Engineer: The target is the SHS2 domain-containing protein from Haloferacales.

Target sequence: MTGSDLDAAAARRRLLGTHRETVMEVLACGEAVAEGFETTVGGDPATRESRVLRTDLRTVLDRAGLLEALATLLPDLVAAAGGRLRATPVAAPPYVAVTATGPVLRATLTEARLVIRIETYDVVDGAFCWRDPTPEEAVFVRLR

Starting nanobody: EVQLVESGGGLVQAGGSLRLSCVASGIDVEDSFLAWYRQPPGNERDWVATIYKQIELYADSVKGRFTVSRDNAKNTLYLQMNSLEPEDTATYYCWDIFRKIWGQGTLVTVSS

Co-folded model of the target and the binder:
């Protein structure tokens, strides 16, 4: 161990606690986008159009003000993990990106990178599926 | 104590127009994630349109004909339906996505 005591689990608890409403809003946006999906897999709304999904999800999150909200809360999550950002994050890469499975937050720290995912959609048989995840099921935090 | 009450349904000729209202209480429509669904006779509920903040989304079958909007002062969600077709016949429901609450519905019948 390098002597870094960054705590990904603390950041996850912080996001699921203090910032839970933001996670719920992200998931609600994911559900709304899924209403337009072209098929189902196992009874769940699904799409195979990953580019369209990524674009639609980004547009909806941006217009809901959630990309900015995620950028704003990122320093608090880094602090909860025991780190510190050197610059104010913006609602754009590298800090905030939108993938076809959901938004991703990233913070580059002195000895590590904190990566936070809100996994909005599952990939099943090559399709992106809305499975109505809880905040706990959707949030993943890791150190790299 | 959140309630959504739809009104404005009725009988209309094909090609006609109708505006549905969904009056909300216990929530503010300005900050709510709201949608219209419809249930044709003998069928499942189908999504029609969604409104949240600056976002409006429409099902392909209604795009260009239907418009969702809200009046925050009246705490009311609207669905303007133009160029109605018999296939639009359904009970229309207002839905709060965050709270998972349905209204009671209002029947729209579009005749030949």
């Amino acid at each position: 161990m390098t002597g870094s005591d960054l705590d990904a689990a603390a950041a996850r608890r912080r996001l699921l606690g203090t910032h839970r409403e933001t996670v719920m809003e992200v998931l609600a946006c994911g559900e709304a986008v899924a209403e337009g999906f072209e098929t189902t897999v196992g009874g769940d709304p699904a799409t195979r159009e990953s580019r369209v999904l990524r674009t639609d999800l980004r547009t909806v999150l941006d217009r809901a003000g959630l990309l900015e909200a995620l950028a704003t809360l990122l320093p608090d999550l880094v602090a909860a993990a025991g780190g510190r950002l050197r610059a104010t994050p913006v609602a754009a890469p590298p800090y905030v990106a939108v993938t076809a499975t959901g938004p991703v937050l990233r913070a580059t720290l002195t000895e590590a990178r904190l990566v936070i995912r809100i996994e909005t959609y599952d990939v099943v048989d090559g399709a992106f599926c809305w499975r109505d995840p809880t905040p706990e099921e959707a949030v993943f935090v890791r150190l790299r | 104590e959140v309630q959504l009450v739809e009104s404005g349904g009725g009988l209309v000729q094909a090609g006609g127009s109708l505006r549905l209202s969904c009056v909300a209480s216990g929530i503010d429509v300005e900050d709510s994630f709201l949608a219209w669904y419809r249930q044709p006779p003998g069928n499942e509920r189908d999504w029609v349109a969604t409104i949240y903040k600056q976002i409006e989304l429409y099902a392909d079958s209604v795009k260009g004909r239907f418009t969702v909007s809200r009046d925050n002062a009246k705490n009311t969600l609207y669905l303007q339906m133009n160029s109605l077709e018999p296939e639009d016949t359904a009970t229309y429901y207002c839905w709060d996505i965050f709270r998972k609450i349905w209204g009671q519905g209002t029947l729209v019948t579009v005749s030949s």

Analyst: All structures and binding effects discussed here are inferred by computation, not measured.

Engineer: Numbering sequentially along each chain, the first round makes three replacements in the binder: F33L in CDR1, with K53Y and Q54Y in CDR2. What happens?

Analyst: Together they are predicted to diminish binding. Originally, binder Phe33 rests on target Ala28, Cys29 and Ala32, binder Lys53 hydrogen-bonds to the backbone of target Ala64, and binder Gln54 grazes target Arg63. The variant cannot be placed reliably, and no single replacement can be blamed. The starting sequence remains the working design.

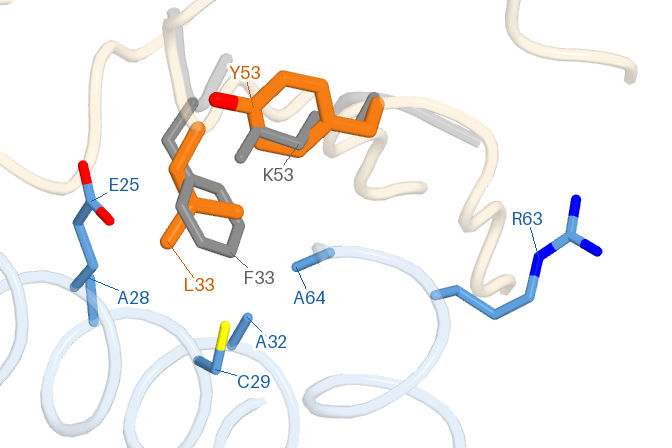
F33L and K53Y near target Ala28, Cys29 and Ala64, with old side chains gray, new ones orange and target residues blue. Only one of the repeated predictions is pictured each time, with dashes for its possible hydrogen bonds; the description keeps to bonds found in a majority of the models.

Engineer: What about K100R, in the binder's CDR3?

Analyst: It is predicted to destabilize the complex, so lysine stays. Binder Lys100 forms a salt bridge with target Glu31. Arginine preserves the charge, but its broader tip may fit less well. That is only an inference, since the variant's position on the target is uncertain.

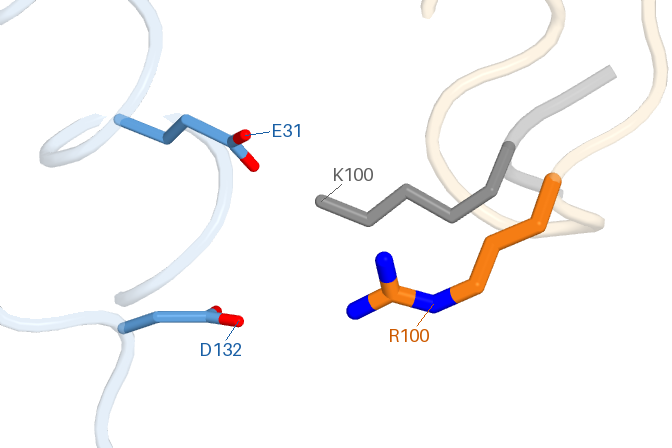
K100R with target Glu31 and Asp132.

Engineer: How do K53R and I55L in CDR2 fare alongside F98L in CDR3?

Analyst: They are predicted to boost binding greatly, and all three enter the working design. Where binder Phe98 only brushed target Glu25, leucine nestles against both Met24 and Glu25, perhaps because a smaller, branched side chain suits that helix. Binder Arg53 keeps the hydrogen bond to the backbone of target Ala64, while binder Leu55 stays on target Val60 and Arg63 but leaves Ala64.

Other binder residues adjust too. Tyr52 leaves target Cys29 and hydrogen-bonds to Glu25, and Gln54 gains a backbone hydrogen bond with target Arg63. Phe33 loses target Ala32, and Lys100 loses its salt bridge. The credit belongs to the set as a whole.

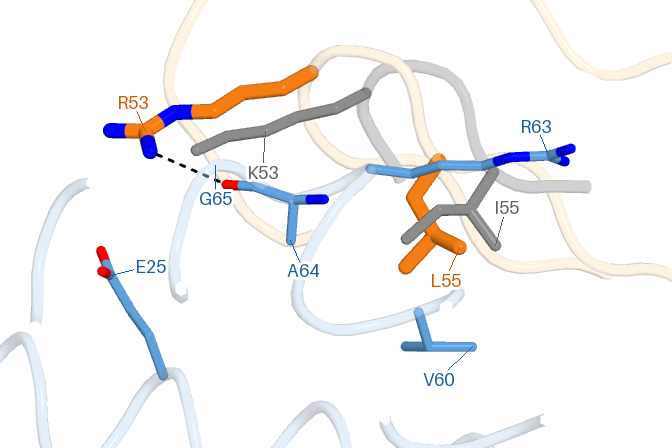
I55L and K53R among target Glu25, Val60, Arg63 and Ala64.

Engineer: With that salt bridge gone, what does K100T do?

Analyst: It is predicted to diminish binding sharply, and it is dropped. Binder Lys100 makes only glancing contact with target Asp132 here, and the threonine variant has no dependable placement, so the contacts do not explain such a loss. Possibly the positive charge helps near this acidic surface even without a steady partner.

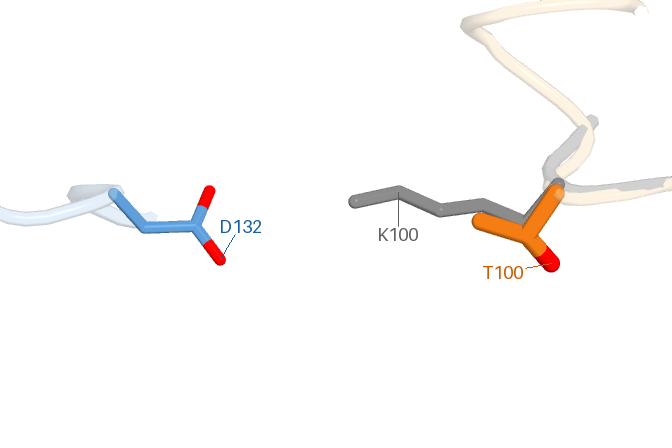
K100T beside target Asp132, with the variant laid onto the earlier design's pose.

Engineer: Suppose the binder takes R53K, Q54E and L98F together.

Analyst: That combination is predicted to destabilize the complex severely, so the working design stands. It alters binder Arg53 and Gln54, which hydrogen-bond to the target backbone at Ala64 and Arg63, and binder Leu98, which lies against target Met24 and Glu25. No trustworthy arrangement emerges, and this round alone cannot separate the three effects.

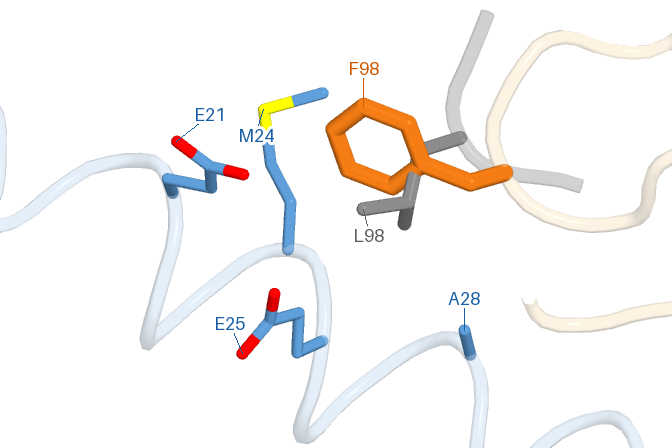
L98F with target Glu21, Met24, Glu25 and Ala28.

Engineer: Y52F removes a hydroxyl from CDR2. What is the result?

Analyst: Y52F is predicted to boost binding and is carried forward. The ring still sits against target Glu25 and Ala64, although the hydrogen bond to Glu25 disappears. That glutamate now forms a salt bridge with binder Arg53 and touches binder Phe33, while binder Leu55 reaches target Ala64. The ring seems to be the useful part, and removing the hydroxyl may let its neighbours settle more closely.

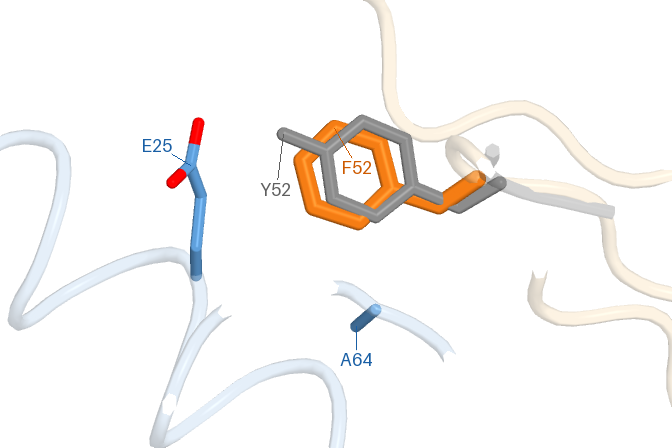
Y52F with target Glu25 and Ala64.

Engineer: And F33L on its own?

Analyst: Leucine there is predicted to diminish binding, so Phe33 is retained. The binder's ring spans target Glu25, Ala28 and Cys29, whereas leucine reaches only Ala28. Binder Leu55 also loses its backbone hydrogen bond with target Arg63 and its contact with Ala64. Small target side chains probably leave a shallow surface that a broad ring covers better.

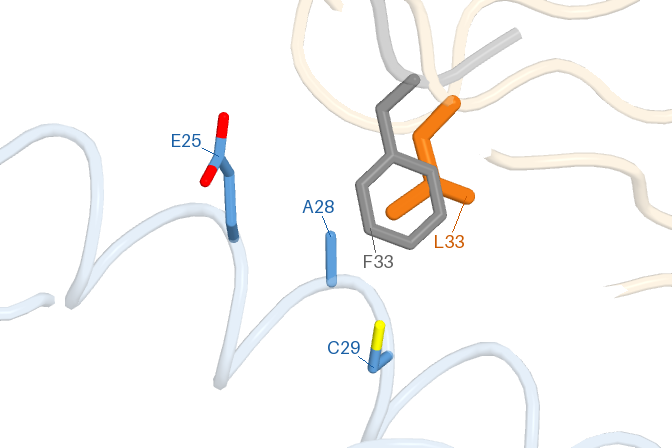
F33L near target Glu25, Ala28 and Cys29.

Engineer: What follows from R53Y, which puts another ring in CDR2?

Analyst: It is predicted to destabilize the complex substantially and is not kept. Binder Arg53 links target Glu25 with the backbone of Ala64, but tyrosine leans on target Arg63 instead, and the binder shifts. Its Phe33 moves from target Glu25 and Ala28 to Ala32 and Val60, its Phe52 loses target Glu25, and its Trp47 meets target Gly36. A rigid, neutral ring apparently cannot stand in for a flexible, positive side chain here.

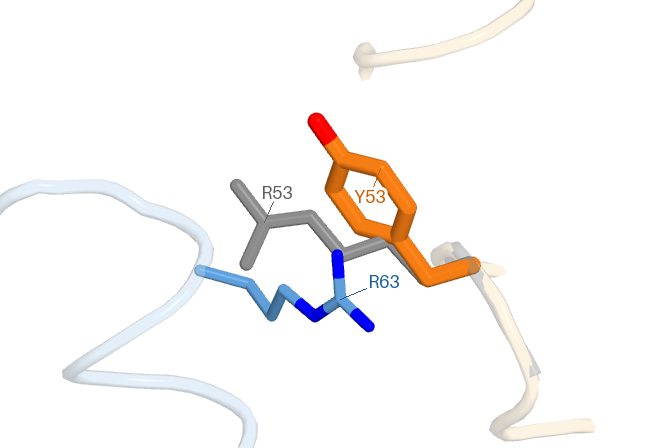
R53Y beside target Arg63, with the old binder laid onto the new pose.

Engineer: How does E56I, also in CDR2, turn out?

Analyst: Predicted binding is about the same, and the working design keeps Glu56. Neither side chain has a lasting contact with the target, which may be why trading a charge for a hydrocarbon matters so little. Binder Leu98 loses touch with target Glu25, at no evident cost.

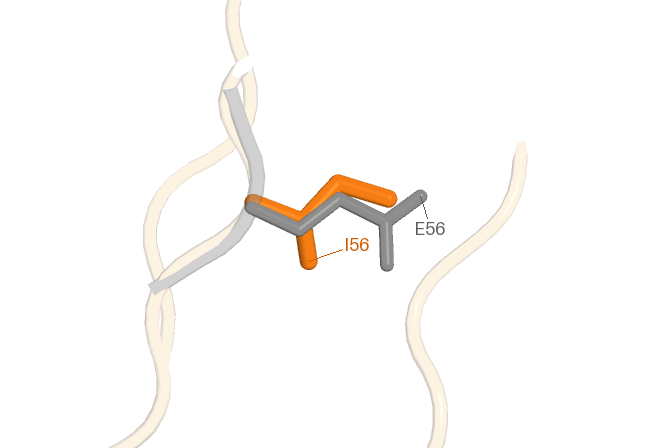
E56I, with no target residue close enough to be drawn.

Engineer: What does I97L do in CDR3?

Analyst: It is predicted to leave the stability of the complex essentially unchanged, and it is not adopted. Binder Ile97 skims target Ala28, while leucine sits more fully against it, and binder Lys100 regains its salt bridge with target Glu31. However, binder Leu55 gives up its backbone hydrogen bond with target Arg63 and its contact with Ala64. The gains and losses may cancel.

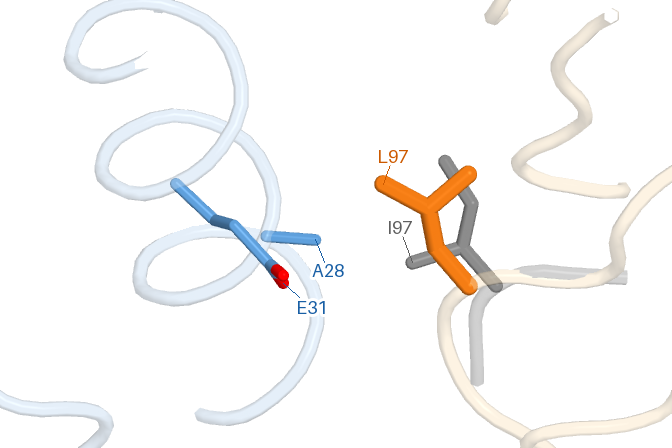
I97L with target Ala28 and Glu31.

Engineer: Now take L55F and L57V in CDR2, with L98Y in CDR3.

Analyst: These are predicted to diminish binding greatly, so all three leucines stay. In the binder, Leu55 covers target Val60, Arg63 and Ala64, Leu57 meets target Ala32 and Val60, and Leu98 meets target Met24 and Glu25. The variant finds no convincing fit. Rings might crowd these sites and valine might fall short, but their effects cannot be told apart.

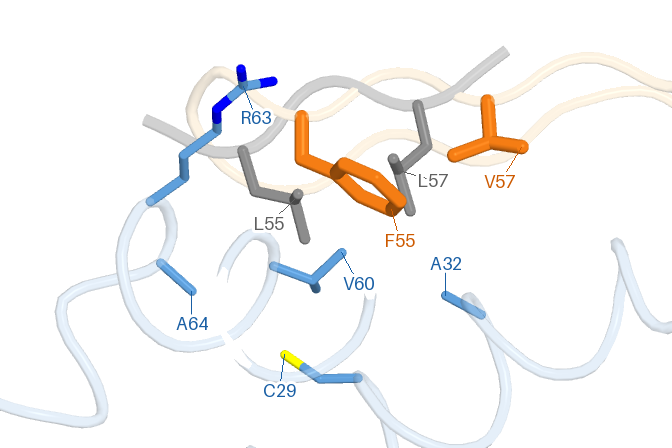
L55F and L57V among target Ala32, Val60, Arg63 and Ala64.

Engineer: What about R53V, L57Y and L98W in those same loops?

Analyst: The trio is predicted to destabilize the complex markedly and is set aside. Valine cannot reproduce the salt bridge from binder Arg53 to target Glu25, and large rings replace the leucines facing target Ala32, Val60, Met24 and Glu25. Lost polar contacts and crowding are both plausible, but the new geometry is too uncertain to decide.

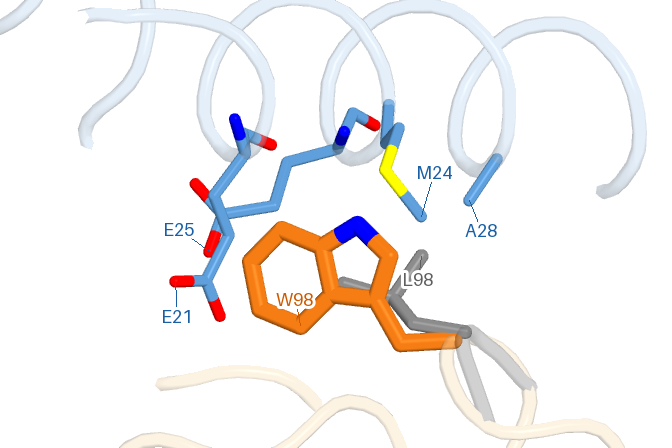
L98W near target Glu21, Met24 and Glu25, with the variant laid onto the earlier design's pose.

Engineer: How does R53K fare alone?

Analyst: It is predicted to make little difference to binding, and arginine stays. Lysine still touches target Ala64, but lacks the hydrogen bond to its backbone and the salt bridge to target Glu25. Those particular bonds therefore look dispensable. Considering tyrosine as well, the preference seems to be for a long, flexible, positive side chain.

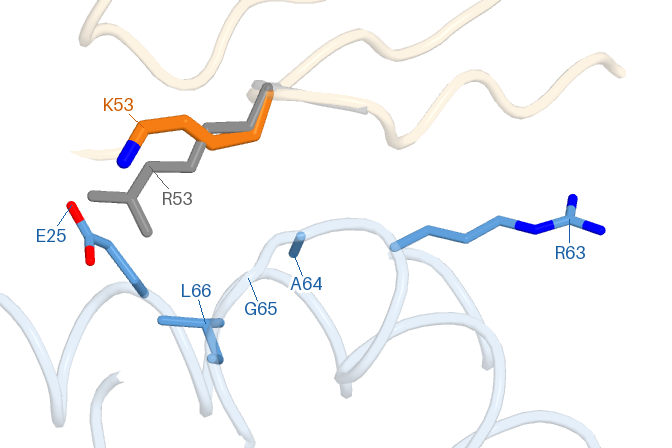
R53K with target Glu25, Arg63, Ala64 and Gly65.

Engineer: And the same exchange in CDR3, R99K?

Analyst: The complex is predicted to be about as stable as before, so the working design is unchanged. Binder Arg99 only just reaches target Glu21, and lysine holds no consistent contact. This position appears peripheral, although both residues are positive, so the role of charge is untested.

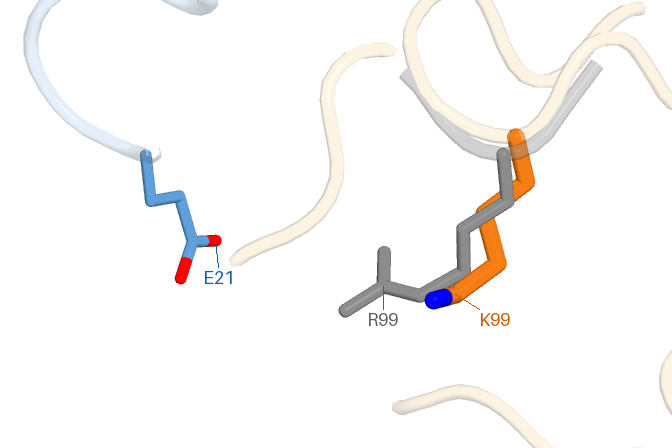
R99K near target Glu21.

Engineer: What does Q54E do by itself?

Analyst: Predicted binding holds level, and glutamine is kept. Glutamate preserves the packing and the backbone-to-backbone hydrogen bond with target Arg63, though another hydrogen bond to that residue goes. Since R53K and Q54E are each tolerated, suspicion for their earlier joint loss with L98F falls on L98F. That remains tentative, because the working design has changed and replacements can interact.

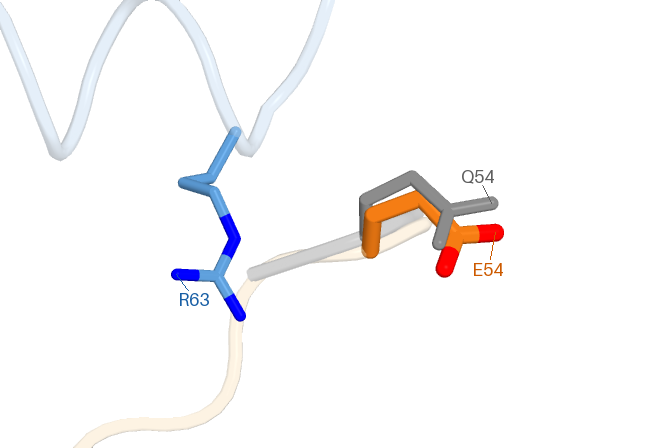
Q54E beside target Arg63.

Engineer: I97S puts a small polar residue in CDR3. What happens?

Analyst: It is predicted to stabilize the complex and joins the working design. Serine, like isoleucine, only grazes target Ala28. Meanwhile, binder Phe33 loses target Glu25, and binder Gln54 and Leu55 lose their backbone-to-backbone hydrogen bonds with target Arg63. The contacts do not explain the gain. Serine may simply be easier to accommodate there than either isoleucine or leucine.

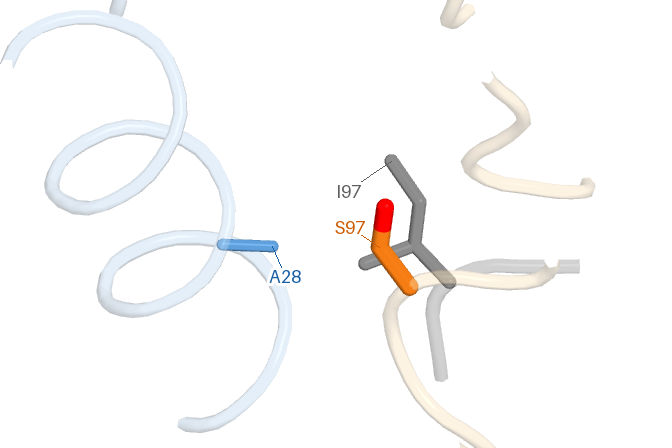
I97S beside target Ala28.

Engineer: Back in CDR1, what is the effect of F33M?

Analyst: Methionine is predicted to diminish binding, so the ring stays. Both side chains lie against target Ala28 and Cys29, so the contact partners alone offer no reason. A flat, rigid ring may cover them more effectively than a flexible chain, which would agree with the leucine result.

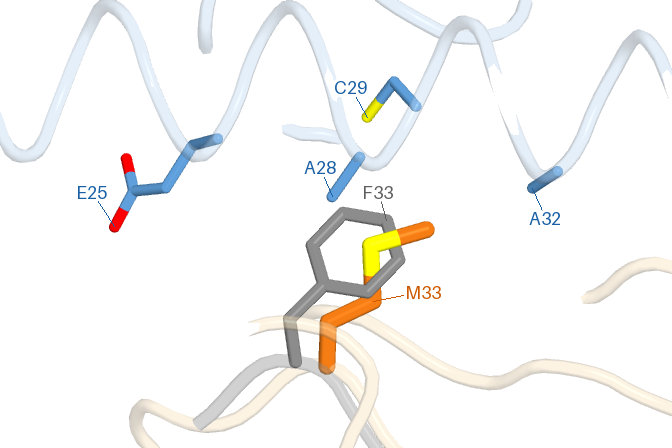
F33M with target Glu25, Ala28, Cys29 and Ala32.

Engineer: And F33R?

Analyst: That replacement is predicted to destabilize the complex greatly and is discarded. Binder Phe33 covers the largely nonpolar Ala28 and Cys29 of the target, while the arginine variant has no reliable docking position. Burying a charge on that patch is probably costly, despite the glutamates nearby.

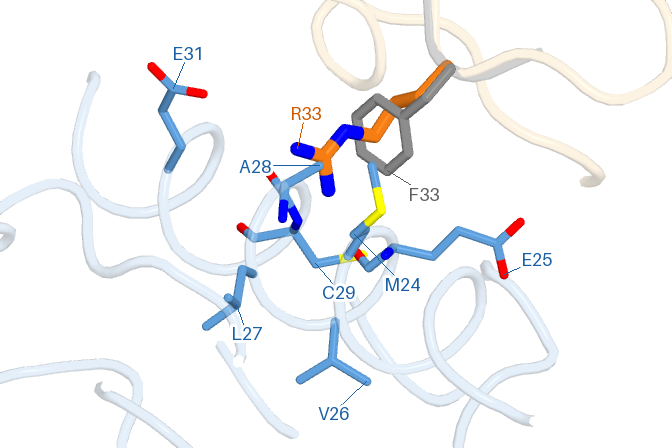
F33R near target Glu25, Ala28, Cys29 and Glu31, with the variant laid onto the earlier design's pose.

Engineer: Which design comes out best overall?

Analyst: The one carrying Y52F, K53R, I55L, I97S and F98L. Together these are predicted to boost binding greatly over the start, and the interface is modelled with confidence.

Final sequence: EVQLVESGGGLVQAGGSLRLSCVASGIDVEDSFLAWYRQPPGNERDWVATIFRQLELYADSVKGRFTVSRDNAKNTLYLQMNSLEPEDTATYYCWDSLRKIWGQGTLVTVSS

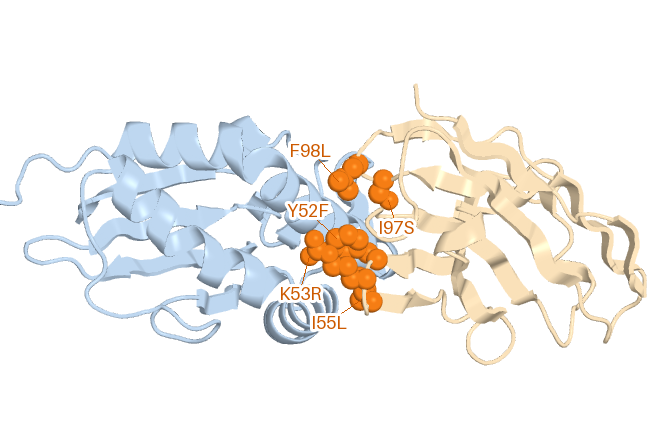
The whole final complex, with the target pale blue, the binder pale orange and side chains that differ from the start as orange spheres.

Engineer: What does this target want from a binder?

Analyst: The predictions favor well-fitted hydrophobic side chains against its helices. In the binder, that means Phe33 over target Ala28 and Cys29, and Phe52, rather than tyrosine, against target Glu25 and Ala64. Binder Leu55 and Leu57 cover the area around target Val60, and binder Leu98 lies along target Glu21, Met24 and Glu25, although support for these leucines comes only from combined replacements. The binder's framework residues Tyr37 and Trp47 engage target Glu35, but no alternatives are tested.

The predictions also favor positive charges facing the acidic surface: arginine or lysine at binder position 53, near target Glu25, and lysine at position 100, which finally pairs with target Asp132. Small, polar serine is preferred at binder position 97, while positions 54, 56 and 99 tolerate the single replacements tried.

The binder choices they disfavor are leucine, methionine and especially arginine at 33, tyrosine at 53, and arginine or threonine at 100. With less certainty, they also argue against aromatic rings in place of the leucines at 55, 57 and 98.